The starting design is an antibody Fv that sits against the helices of the carrier domain of linear gramicidin synthase subunit A, from Brevibacillus parabrevis. Every structure and binding outcome here is computed, not measured.

Target: APTDELEQQLAQVWSHVLGIPQMGIDDHFLERGGDSIKVMQLIHQLKNIGLSLRYDQLFTHPTIRQLKRLLTEQK

Starting design: VH: QVQLVQSGAEVKKPGASVKVSCKASGYNFNKGSLHWVRQAPGQGLEWMGWILPGLGFTNYAQKVQGRVTMTADTSTSTAYMDLRSLRSDDTAVYYCARSTIRRGLDVWGQGTTVTVSS VL: DIVMTQTPLSLSVTPGQPASISCKSSQSVVDTNGDNLLYWYLQKPGQPPQLLIYEASNRASGVPDRFSGSGSGTDFTLKISRVEAEDVGIYYCMQRRQLPRTFGQGTKVEIK

The predicted pose of the binder on its target:
């Protein structure tokens, strides 16, 4: 389950885009109902909170755990 | 340079509401989260919640859940914290603070004193 | 909630002498990346808190190198190698591992 601030922020965005009440940090975006349109929505929503991702990065980092690692390493 | 400027001091009676503003400048207001932290006289710091201004998502501390609403107006780069049903133990200095991925609460507003007295 | 416990609660330090503040958390503050999500703040008299140390050991921009943070897991220390008059205030640790964010009760540092 998401516990730290970044994990909870990402989980809220993912839950919003997927229309589901909760996301675990190891849940796979595509297995929880994501598709290419929802990937684009996710990228847009993350950009609205200042987090930049390329389309391909989400497919290679489809869990919150993986995405958090990528976002923290971009610094 | 990054600044958070808050609205002025407030004196309220128990049962009233207060709305504190926090205007951001010098950075992309949508980037990261904006947090509210309060400090009662002579006491330590107490986290109240955060908002993601670009999306309007919030998370509130349980102690104030149901009494607080945090909002943001991205067109004016201003965040608001509305605290209702005030009690005397809500007397505190209220701070807004910006959070970034690695540095956490790195820029704080000057604080807004809210006094609740009967 | 993660409880943050600071010791001592008050320090009186001769200028130029070292100071050390302990912060212990009731649970590990290590995140899924292995980072210690522990932060130190200084609140000078009449001012808002200002960030000193992020992720246990990294100094924030503009913070003098006489400030250093160390520790891991649940036990953390802030050291000031040579206390100066401008270092007077209340020091807080904060954990960012989980919400609600929680702070230690503060350590007041005075010159004397």
């Amino acid at each position: 389950a998401p516990t730290d601030e970044l994990e909870q922020q990402l989980a809220q965005v993912w839950s919003h885009v997927l229309g589901i009440p909760q996301m675990g940090i190891d849940d796979h975006f595509l297995e929880r109902g994501g598709d290419s349109i929802k990937v684009m929505q996710l990228i847009h929503q993350l950009k609205n909170i200042g987090l930049s991702l390329r389309y391909d990065q989400l497919f290679t980092h489809p869990t919150i755990r993986q995405l958090k690692r990528l976002l923290t390493e971009q610094k | 340079q990054v600044q958070l400027v808050q609205s002025g001091a407030e004196v309220k009676k128990p049962g009233a509401s207060v709305k504190v503003s926090c205007k951001a400048s010098g950075y992309n207001f949508n980037k990261g989260s904006l947090h509210w932290v309060r400090q009662a006289p002579g006491q330590g710091l107490e986290w109240m919640g955060w908002i993601l201004p670009g999306l309007g998502f919030t998370n509130y501390a349980q102690k104030v859940q149901g009494r607080v609403t945090m909002t943001a107006d991205t067109s004016t780069s201003t965040a608001y914290m509305d605290l209702r049903s005030l009690r005397s133990d809500d007397t505190a200095v209220y701070y807004c603070a910006r959070s970034t991925i690695r540095r956490g609460l790195d820029v704080w507003g000057q604080g807004t004193t809210v006094t609740v007295s009967s | 909630d993660i409880v943050m416990t600071q010791t001592p609660l008050s320090l009186s330090v001769t200028p130029g002498q070292p100071a050390s503040i302990s912060c212990k958390s009731s649970q590990s503050v290590v995140d899924t990346n292995g980072d210690n999500l522990l932060y130190w703040y200084l609140q000078k008299p009449g001012q808002p808190p200002q960030l000193l140390i992020y992720e246990a050991s990294n100094r924030a921009s503009g913070v003098p190198d006489r400030f250093s943070g160390s520790g891991s897991g649940t036990d953390f220390t802030l050291k000031i190698s040579r206390v100066e008059a401008e270092d007077v205030g209340i020091y807080y640790c904060m954990q960012r591992r989980q919400l609600p964010r929680t702070f230690g009760q503060g350590t007041k540092v005075e010159i004397k």

Numbering runs sequentially along each chain, not by an antibody scheme. Antibody residues are labelled heavy or light, and all others are the target's.

Both chains converge on Glu5, which takes hydrogen bonds from heavy Ser33, His35 and Ser99 and salt bridges from light Arg96 and Arg101. CDR-H2 lays aromatic and aliphatic side chains across Gln9, Val13 and Ile49, while CDR-H3 rests on Thr72. CDR-L1 reaches Arg65 and Lys68, and CDR-L3 follows the loop at Thr3 and Asp4.

## Variant 1: heavy 30 and 50

This variant changes heavy asparagine 30 to tyrosine and heavy tryptophan 50 to asparagine. The original asparagine grazes Asn48 through Gly50, and the tryptophan lies against Gln9. Carrying both mutations, the binder is predicted to bind slightly less well than the start. Its placement is too uncertain for contacts to explain why.

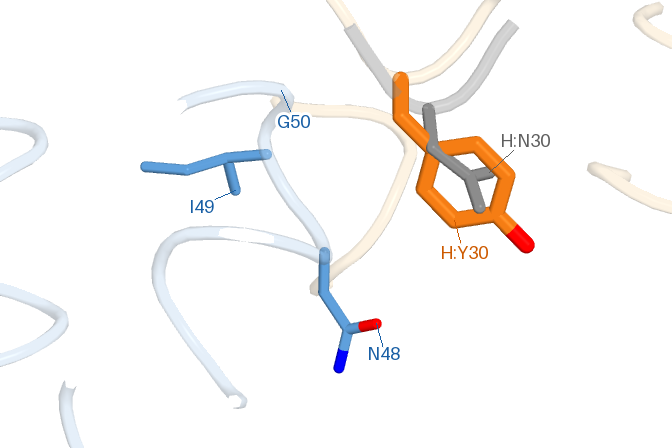
Heavy asparagine 30 to tyrosine near Asn48, Ile49 and Gly50, with the old side chain gray, the new one orange and target residues blue. Here and below, any dashes link polar atoms that lie close in one sampled model; some don't hold up in repeat predictions, and the text doesn't count them.

## Variant 2: heavy 58 and 102

Here the mutations are heavy threonine 58 to serine, where the backbone bonds to Gln12, and heavy arginine 102 to leucine, where the side chain meets Thr72. The model suggests that the pair lowers affinity. No reliable pose emerges, so neither can be singled out, and the starting design stays.

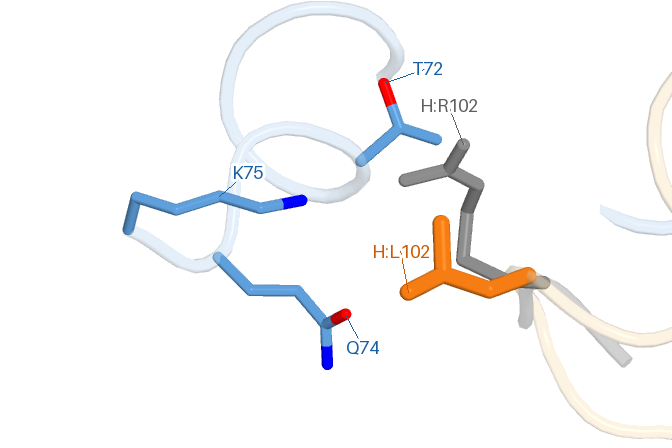
Heavy arginine 102 to leucine near Thr72, Gln74 and Lys75.

## Variant 3: light 99

Consider light leucine 99 to methionine, at a CDR-L3 position touching Gln8. It improves predicted binding and is carried forward. Methionine keeps Gln8, reaches Glu5 and forms a backbone hydrogen bond with Thr3, although CDR-L1 loses contacts with Asp4 and Glu7. The longer, unbranched chain probably fits the start of this helix better.

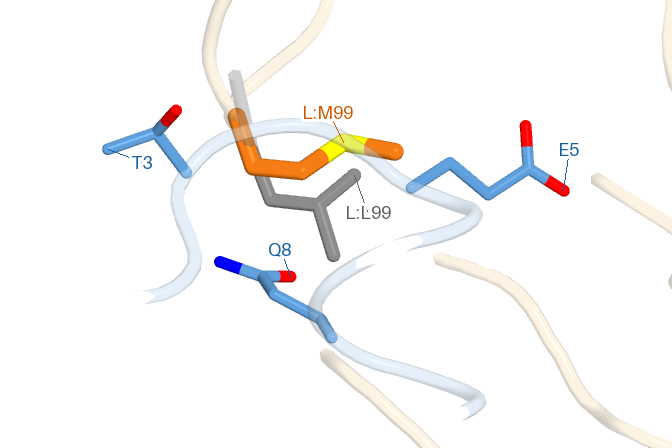
Light leucine 99 to methionine near Thr3, Glu5 and Gln8.

## Variant 4: heavy 34

Heavy leucine 34 to isoleucine alters a CDR-H1 residue with no lasting target contact. With it, modelled binding is about level with the best design so far, and it is not kept. Isoleucine also stays off the target, and small shifts elsewhere seem to cancel.

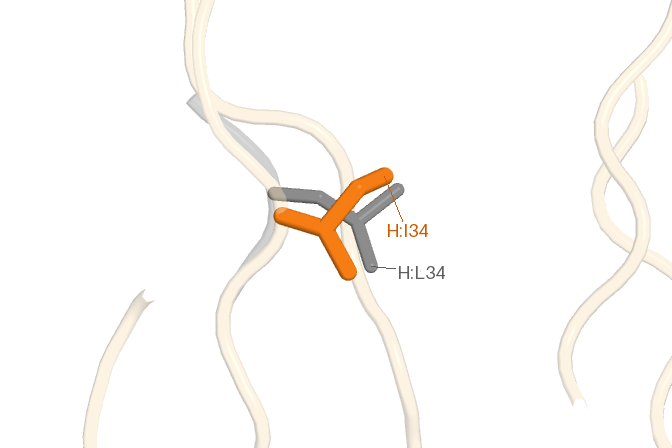
Heavy leucine 34 to isoleucine, with no target residue close enough to draw.

## Variant 5: light 97 and 101

Light arginine 97 to histidine comes with light arginine 101 to glutamine. The first arginine hydrogen-bonds to Thr3, and the second forms a salt bridge with Glu5. The model puts affinity far higher, and both mutations go forward.

Light His97 bonds through its backbone to Thr3 and Asp4, and light Gln101 hydrogen-bonds to Glu5. Heavy Ile101 gains Leu6, and light Met99 gains Asp4. Since light Arg96 already pairs with Glu5, a smaller neutral donor may suit this crowded site better than a second arginine, though this variant alone cannot divide the credit.

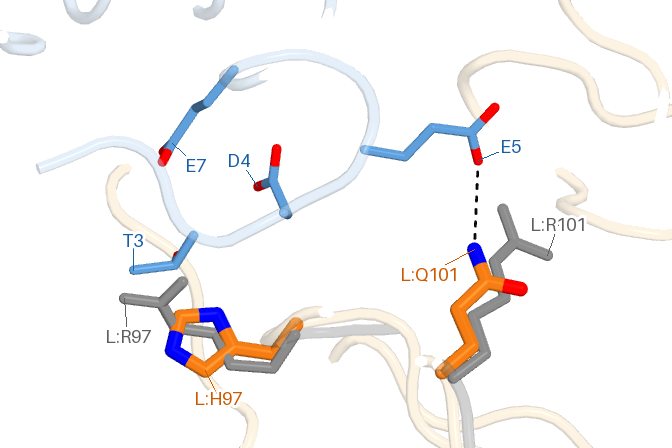
Light arginine 97 to histidine and light arginine 101 to glutamine near Thr3, Asp4, Glu5 and Glu7.

## Variant 6: heavy 50

Take heavy tryptophan 50 to histidine, where the indole now touches both Glu5 and Gln9. Predicted binding worsens greatly, so tryptophan stays. Histidine hydrogen-bonds to Glu5 but leaves Gln9, which also loses its bond to heavy Ser33. Another polar partner for Glu5 apparently cannot replace the broad ring's coverage.

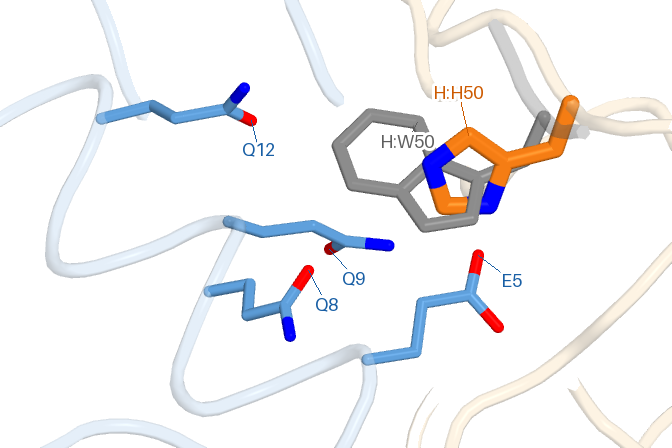
Heavy tryptophan 50 to histidine near Glu5, Gln8, Gln9 and Gln12.

## Variant 7: light 99

Light methionine 99 to leucine reverts a side chain that now spans Asp4, Glu5 and Gln8. Carrying it, the binder is slightly impaired in computed binding, and methionine remains. Leucine keeps Gln8 and the backbone bond to Thr3, so its shorter reach, which misses Asp4 and Glu5, may account for the small cost.

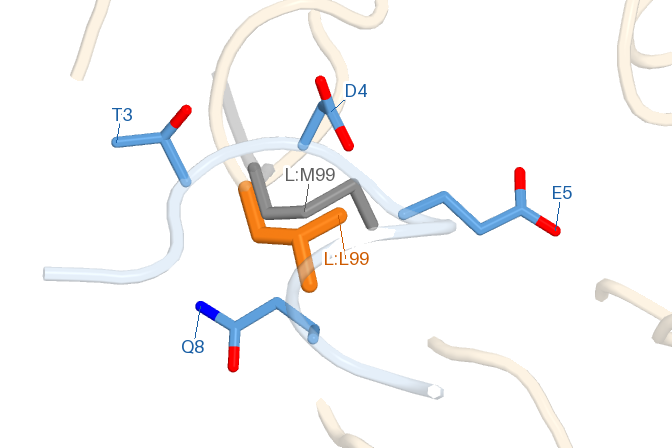
Light methionine 99 to leucine near Thr3, Asp4, Glu5 and Gln8.

## Variant 8: heavy 57 and light 97

Heavy phenylalanine 57 to histidine is paired with light histidine 97 to asparagine. The phenyl ring covers Gln12, Val13 and His16, while the light-chain backbone holds Thr3 and Asp4. The model suggests much lower affinity, and neither is kept. Heavy His57 bonds to Gln12 but loses His16, and light Asn97 keeps Thr3 but loses Asp4. A more polar ring may suit Val13 poorly, but either mutation could be responsible.

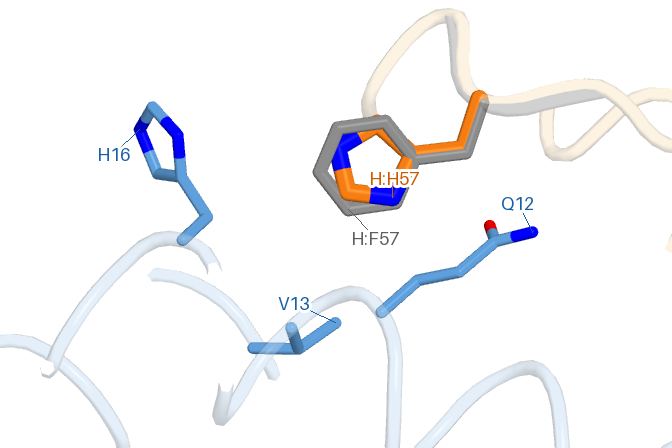
Heavy phenylalanine 57 to histidine near Gln12, Val13 and His16.

## Variant 9: heavy 31 and light 101

Now consider heavy lysine 31 to glutamine with light glutamine 101 to tyrosine. The lysine touches Gly50 near the like-charged Lys75, and light Gln101 bonds to Glu5. The pair sharply worsens predicted binding and is dropped. Heavy Gln31 still meets Gly50, whereas light Tyr101 bonds to the backbone of Glu5, and heavy His35 loses its packing against that residue. Crowding by tyrosine is plausible, though not isolated here.

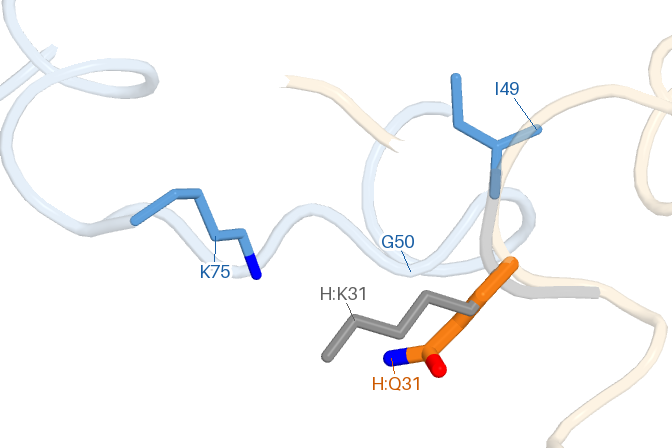
Heavy lysine 31 to glutamine near Ile49, Gly50 and Lys75.

## Variant 10: heavy 101

Heavy isoleucine 101 to leucine moves a branch in the CDR-H3 side chain that touches Leu6, Thr72 and Lys75. The resulting binder is predicted to bind far less well than the best design so far, which stands. Leucine keeps Leu6 and finds Leu51 but gives up Thr72 and Lys75. With hydrophobicity nearly unchanged, shape is the likely issue.

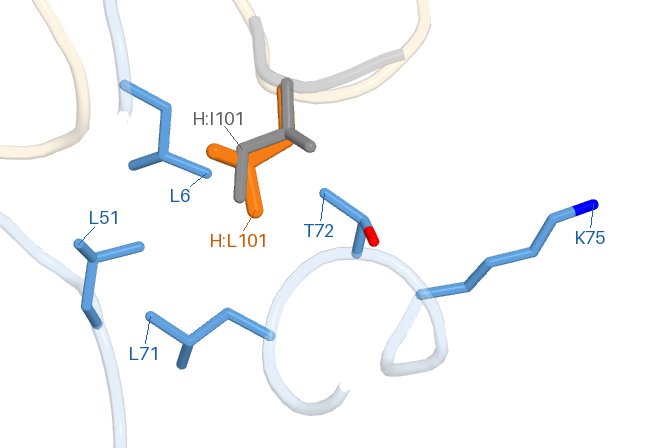
Heavy isoleucine 101 to leucine near Leu6, Leu51, Thr72 and Lys75.

## Variant 11: light 97

Light histidine 97 to arginine restores the original residue where the backbone bonds to Thr3 and Asp4. The model leaves affinity slightly higher, and the reversion is adopted. Arginine hydrogen-bonds to Thr3, and light Thr32 gains a bond to Lys68, either of which may help. This design differs from variant 3 only by light Gln101, so the large predicted gain of variant 5 traces to that glutamine.

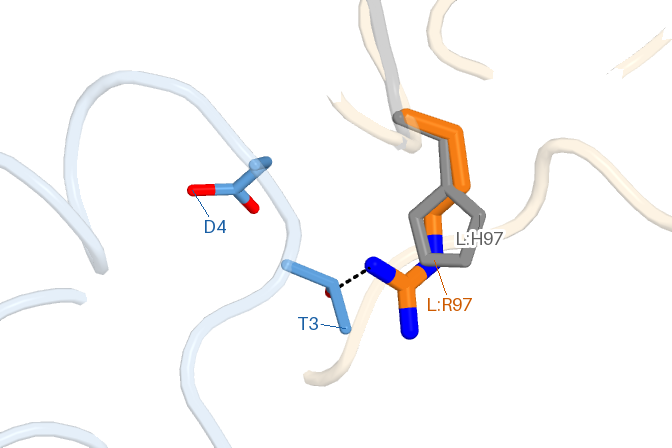
Light histidine 97 to arginine near Thr3 and Asp4.

## Variant 12: light 32

Take light threonine 32 to serine, in CDR-L1, where threonine leans on Arg65 and bonds to Lys68. It slightly weakens modelled binding and is set aside. Serine keeps Arg65 but loses the bond, perhaps because threonine's methyl group helps orient the hydroxyl.

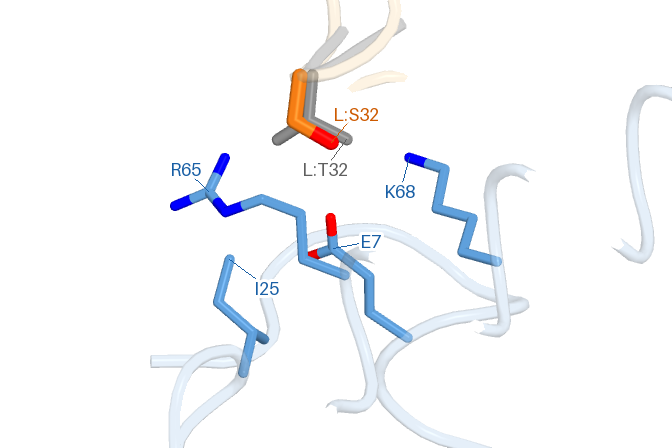
Light threonine 32 to serine near Glu7, Ile25, Arg65 and Lys68.

## Variant 13: light 99

Light methionine 99 to leucine returns, now alongside light Arg97, with methionine still touching Asp4, Glu5 and Gln8. This time the binder is essentially unchanged in predicted binding, and methionine stays. Leucine again misses Asp4 and Glu5, but new contacts, including a backbone bond from light Arg97 to Asp4, may compensate.

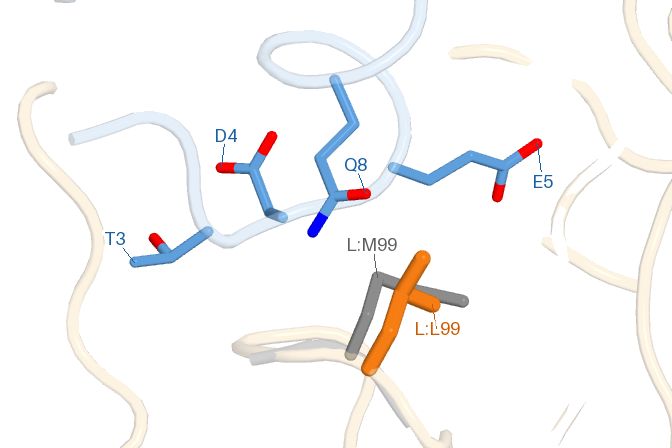
Light methionine 99 to leucine beside Thr3, Asp4, Glu5 and Gln8.

## Variant 14: heavy 52

Heavy leucine 52 to threonine shortens a CDR-H2 side chain lying against Gln9 and Ile49. The model suggests that affinity stays about where it was, and the mutation is not adopted. Threonine reaches both partners, so leucine's full bulk seems unnecessary.

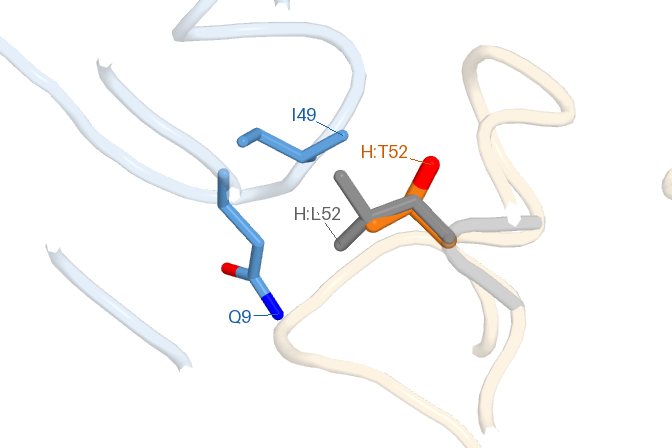
Heavy leucine 52 to threonine near Gln9 and Ile49.

## Variant 15: light 32

Consider light threonine 32 to tyrosine, again at the contact with Arg65 and Lys68. Predicted binding slips slightly, so threonine remains. The ring touches Ile25 and Arg65, but the Lys68 bond disappears, as it does with serine, and heavy Ile101 and Arg102 leave Thr72. The added surface apparently does not repay those losses.

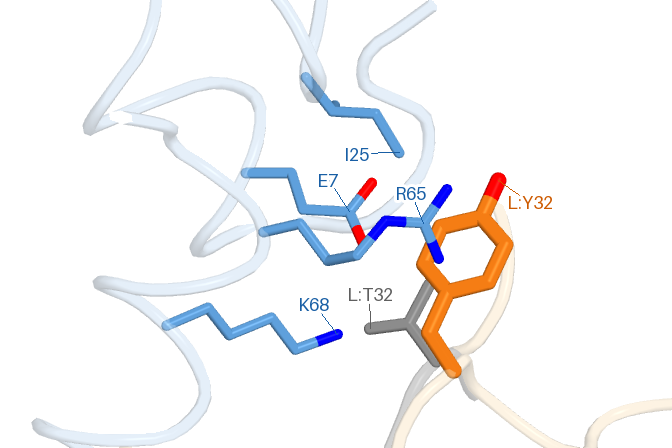
Light threonine 32 to tyrosine near Glu7, Ile25, Arg65 and Lys68.

## Variant 16: heavy 29 and 105

Heavy phenylalanine 29 to isoleucine and heavy leucine 105 to methionine alter residues without a persistent hold on the target. Carrying both, the binder is expected to bind about as well as before, and neither is kept. The replacements also stay clear. Heavy Lys31 gains contacts with Lys47 and Ile49, perhaps offsetting losses at Gln9, Asn48 and Thr72.

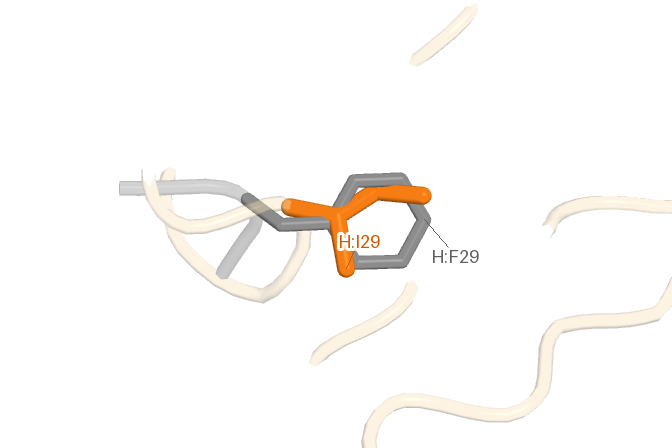
Heavy phenylalanine 29 to isoleucine, with no target residue near enough to show.

## Variant 17: light 98

Light glutamine 98 to asparagine trims a side chain that only brushes Thr3. Computed affinity hardly moves, and glutamine stays. Asparagine makes the same glancing contact, suggesting that this position contributes little.

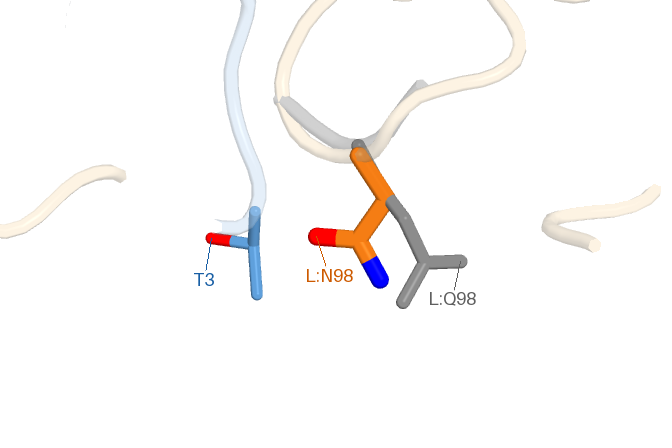
Light glutamine 98 to asparagine near Thr3.

## Variant 18: light 98 and 99

Take light glutamine 98 to lysine, at the edge of Thr3, together with light methionine 99 to leucine, over Asp4, Glu5 and Gln8. The pair leaves predicted binding much as it was and is not carried forward. Lysine settles against Thr3, while leucine retains only Gln8. Gains and losses may balance, but their separate effects are unresolved.

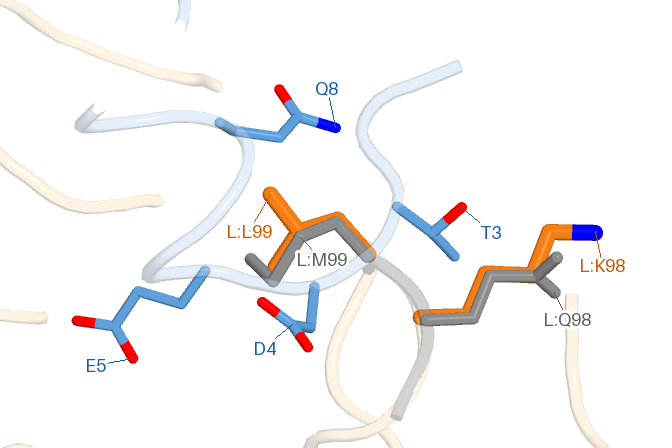
Light glutamine 98 to lysine and light methionine 99 to leucine near Thr3, Asp4, Glu5 and Gln8.

## Variant 19: light 99

Light methionine 99 to histidine replaces the residue that touches Asp4, Glu5 and Gln8 and bonds to the Thr3 backbone. With it, the binder is slightly improved in modelled binding, and the mutation is kept. Histidine holds Glu5 and Gln8 but loses the other two. A polar ring may suit these polar neighbours, although the contacts alone do not explain the gain.

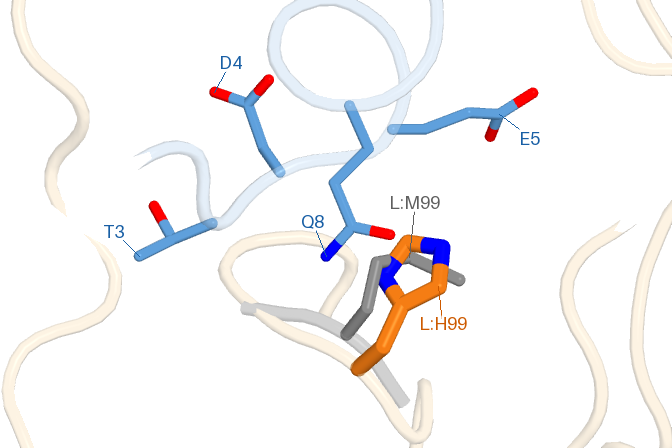
Light methionine 99 to histidine near Thr3, Asp4, Glu5 and Gln8.

## What the target favors

The best design overall is variant 19, which has a confidently modelled interface and is predicted to bind far better than the start. It differs from the start by light leucine 99 to histidine and light arginine 101 to glutamine.

Final design: VH: QVQLVQSGAEVKKPGASVKVSCKASGYNFNKGSLHWVRQAPGQGLEWMGWILPGLGFTNYAQKVQGRVTMTADTSTSTAYMDLRSLRSDDTAVYYCARSTIRRGLDVWGQGTTVTVSS VL: DIVMTQTPLSLSVTPGQPASISCKSSQSVVDTNGDNLLYWYLQKPGQPPQLLIYEASNRASGVPDRFSGSGSGTDFTLKISRVEAEDVGIYYCMQRRQHPQTFGQGTKVEIK

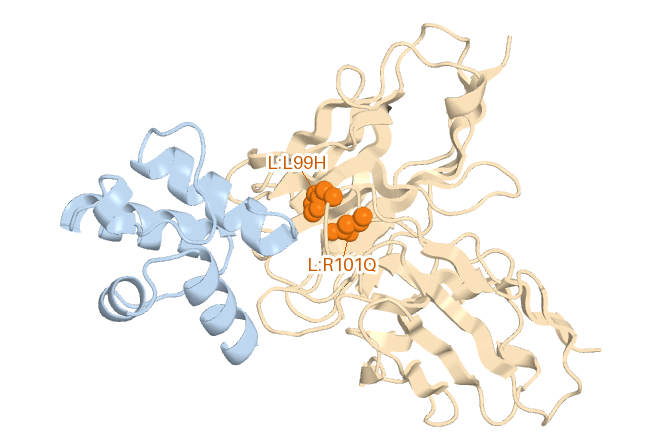
The whole final complex, with the target pale blue, the binder pale orange and side chains that differ from the start as orange spheres.

The predictions favor a binder that surrounds Glu5 with hydrogen-bond donors, namely heavy Ser33, His35 and Ser99 and light Gln101, and leaves the salt bridge to light Arg96. Glutamine in place of arginine at light 101 is the clearest gain. Nearby, light 99 does best with a side chain that reaches both Glu5 and Gln8, as histidine and methionine do, although methionine's edge over leucine depends on context. Arginine at light 97 and threonine at light 32 are mild preferences.

On the heavy chain, the predictions favor nonpolar side chains of the appropriate shape: tryptophan at 50 across Glu5 and Gln9, isoleucine at 101 between Leu6 and Thr72, and probably phenylalanine at 57 over Val13 and His16. They argue against histidine at heavy 50 and leucine at heavy 101. Histidine at heavy 57 and tyrosine at light 101 are also suspect, though seen only in paired mutations. The changes tried at heavy 29, 34, 52 and 105 and at light 98 appear tolerated but offer no predicted gain.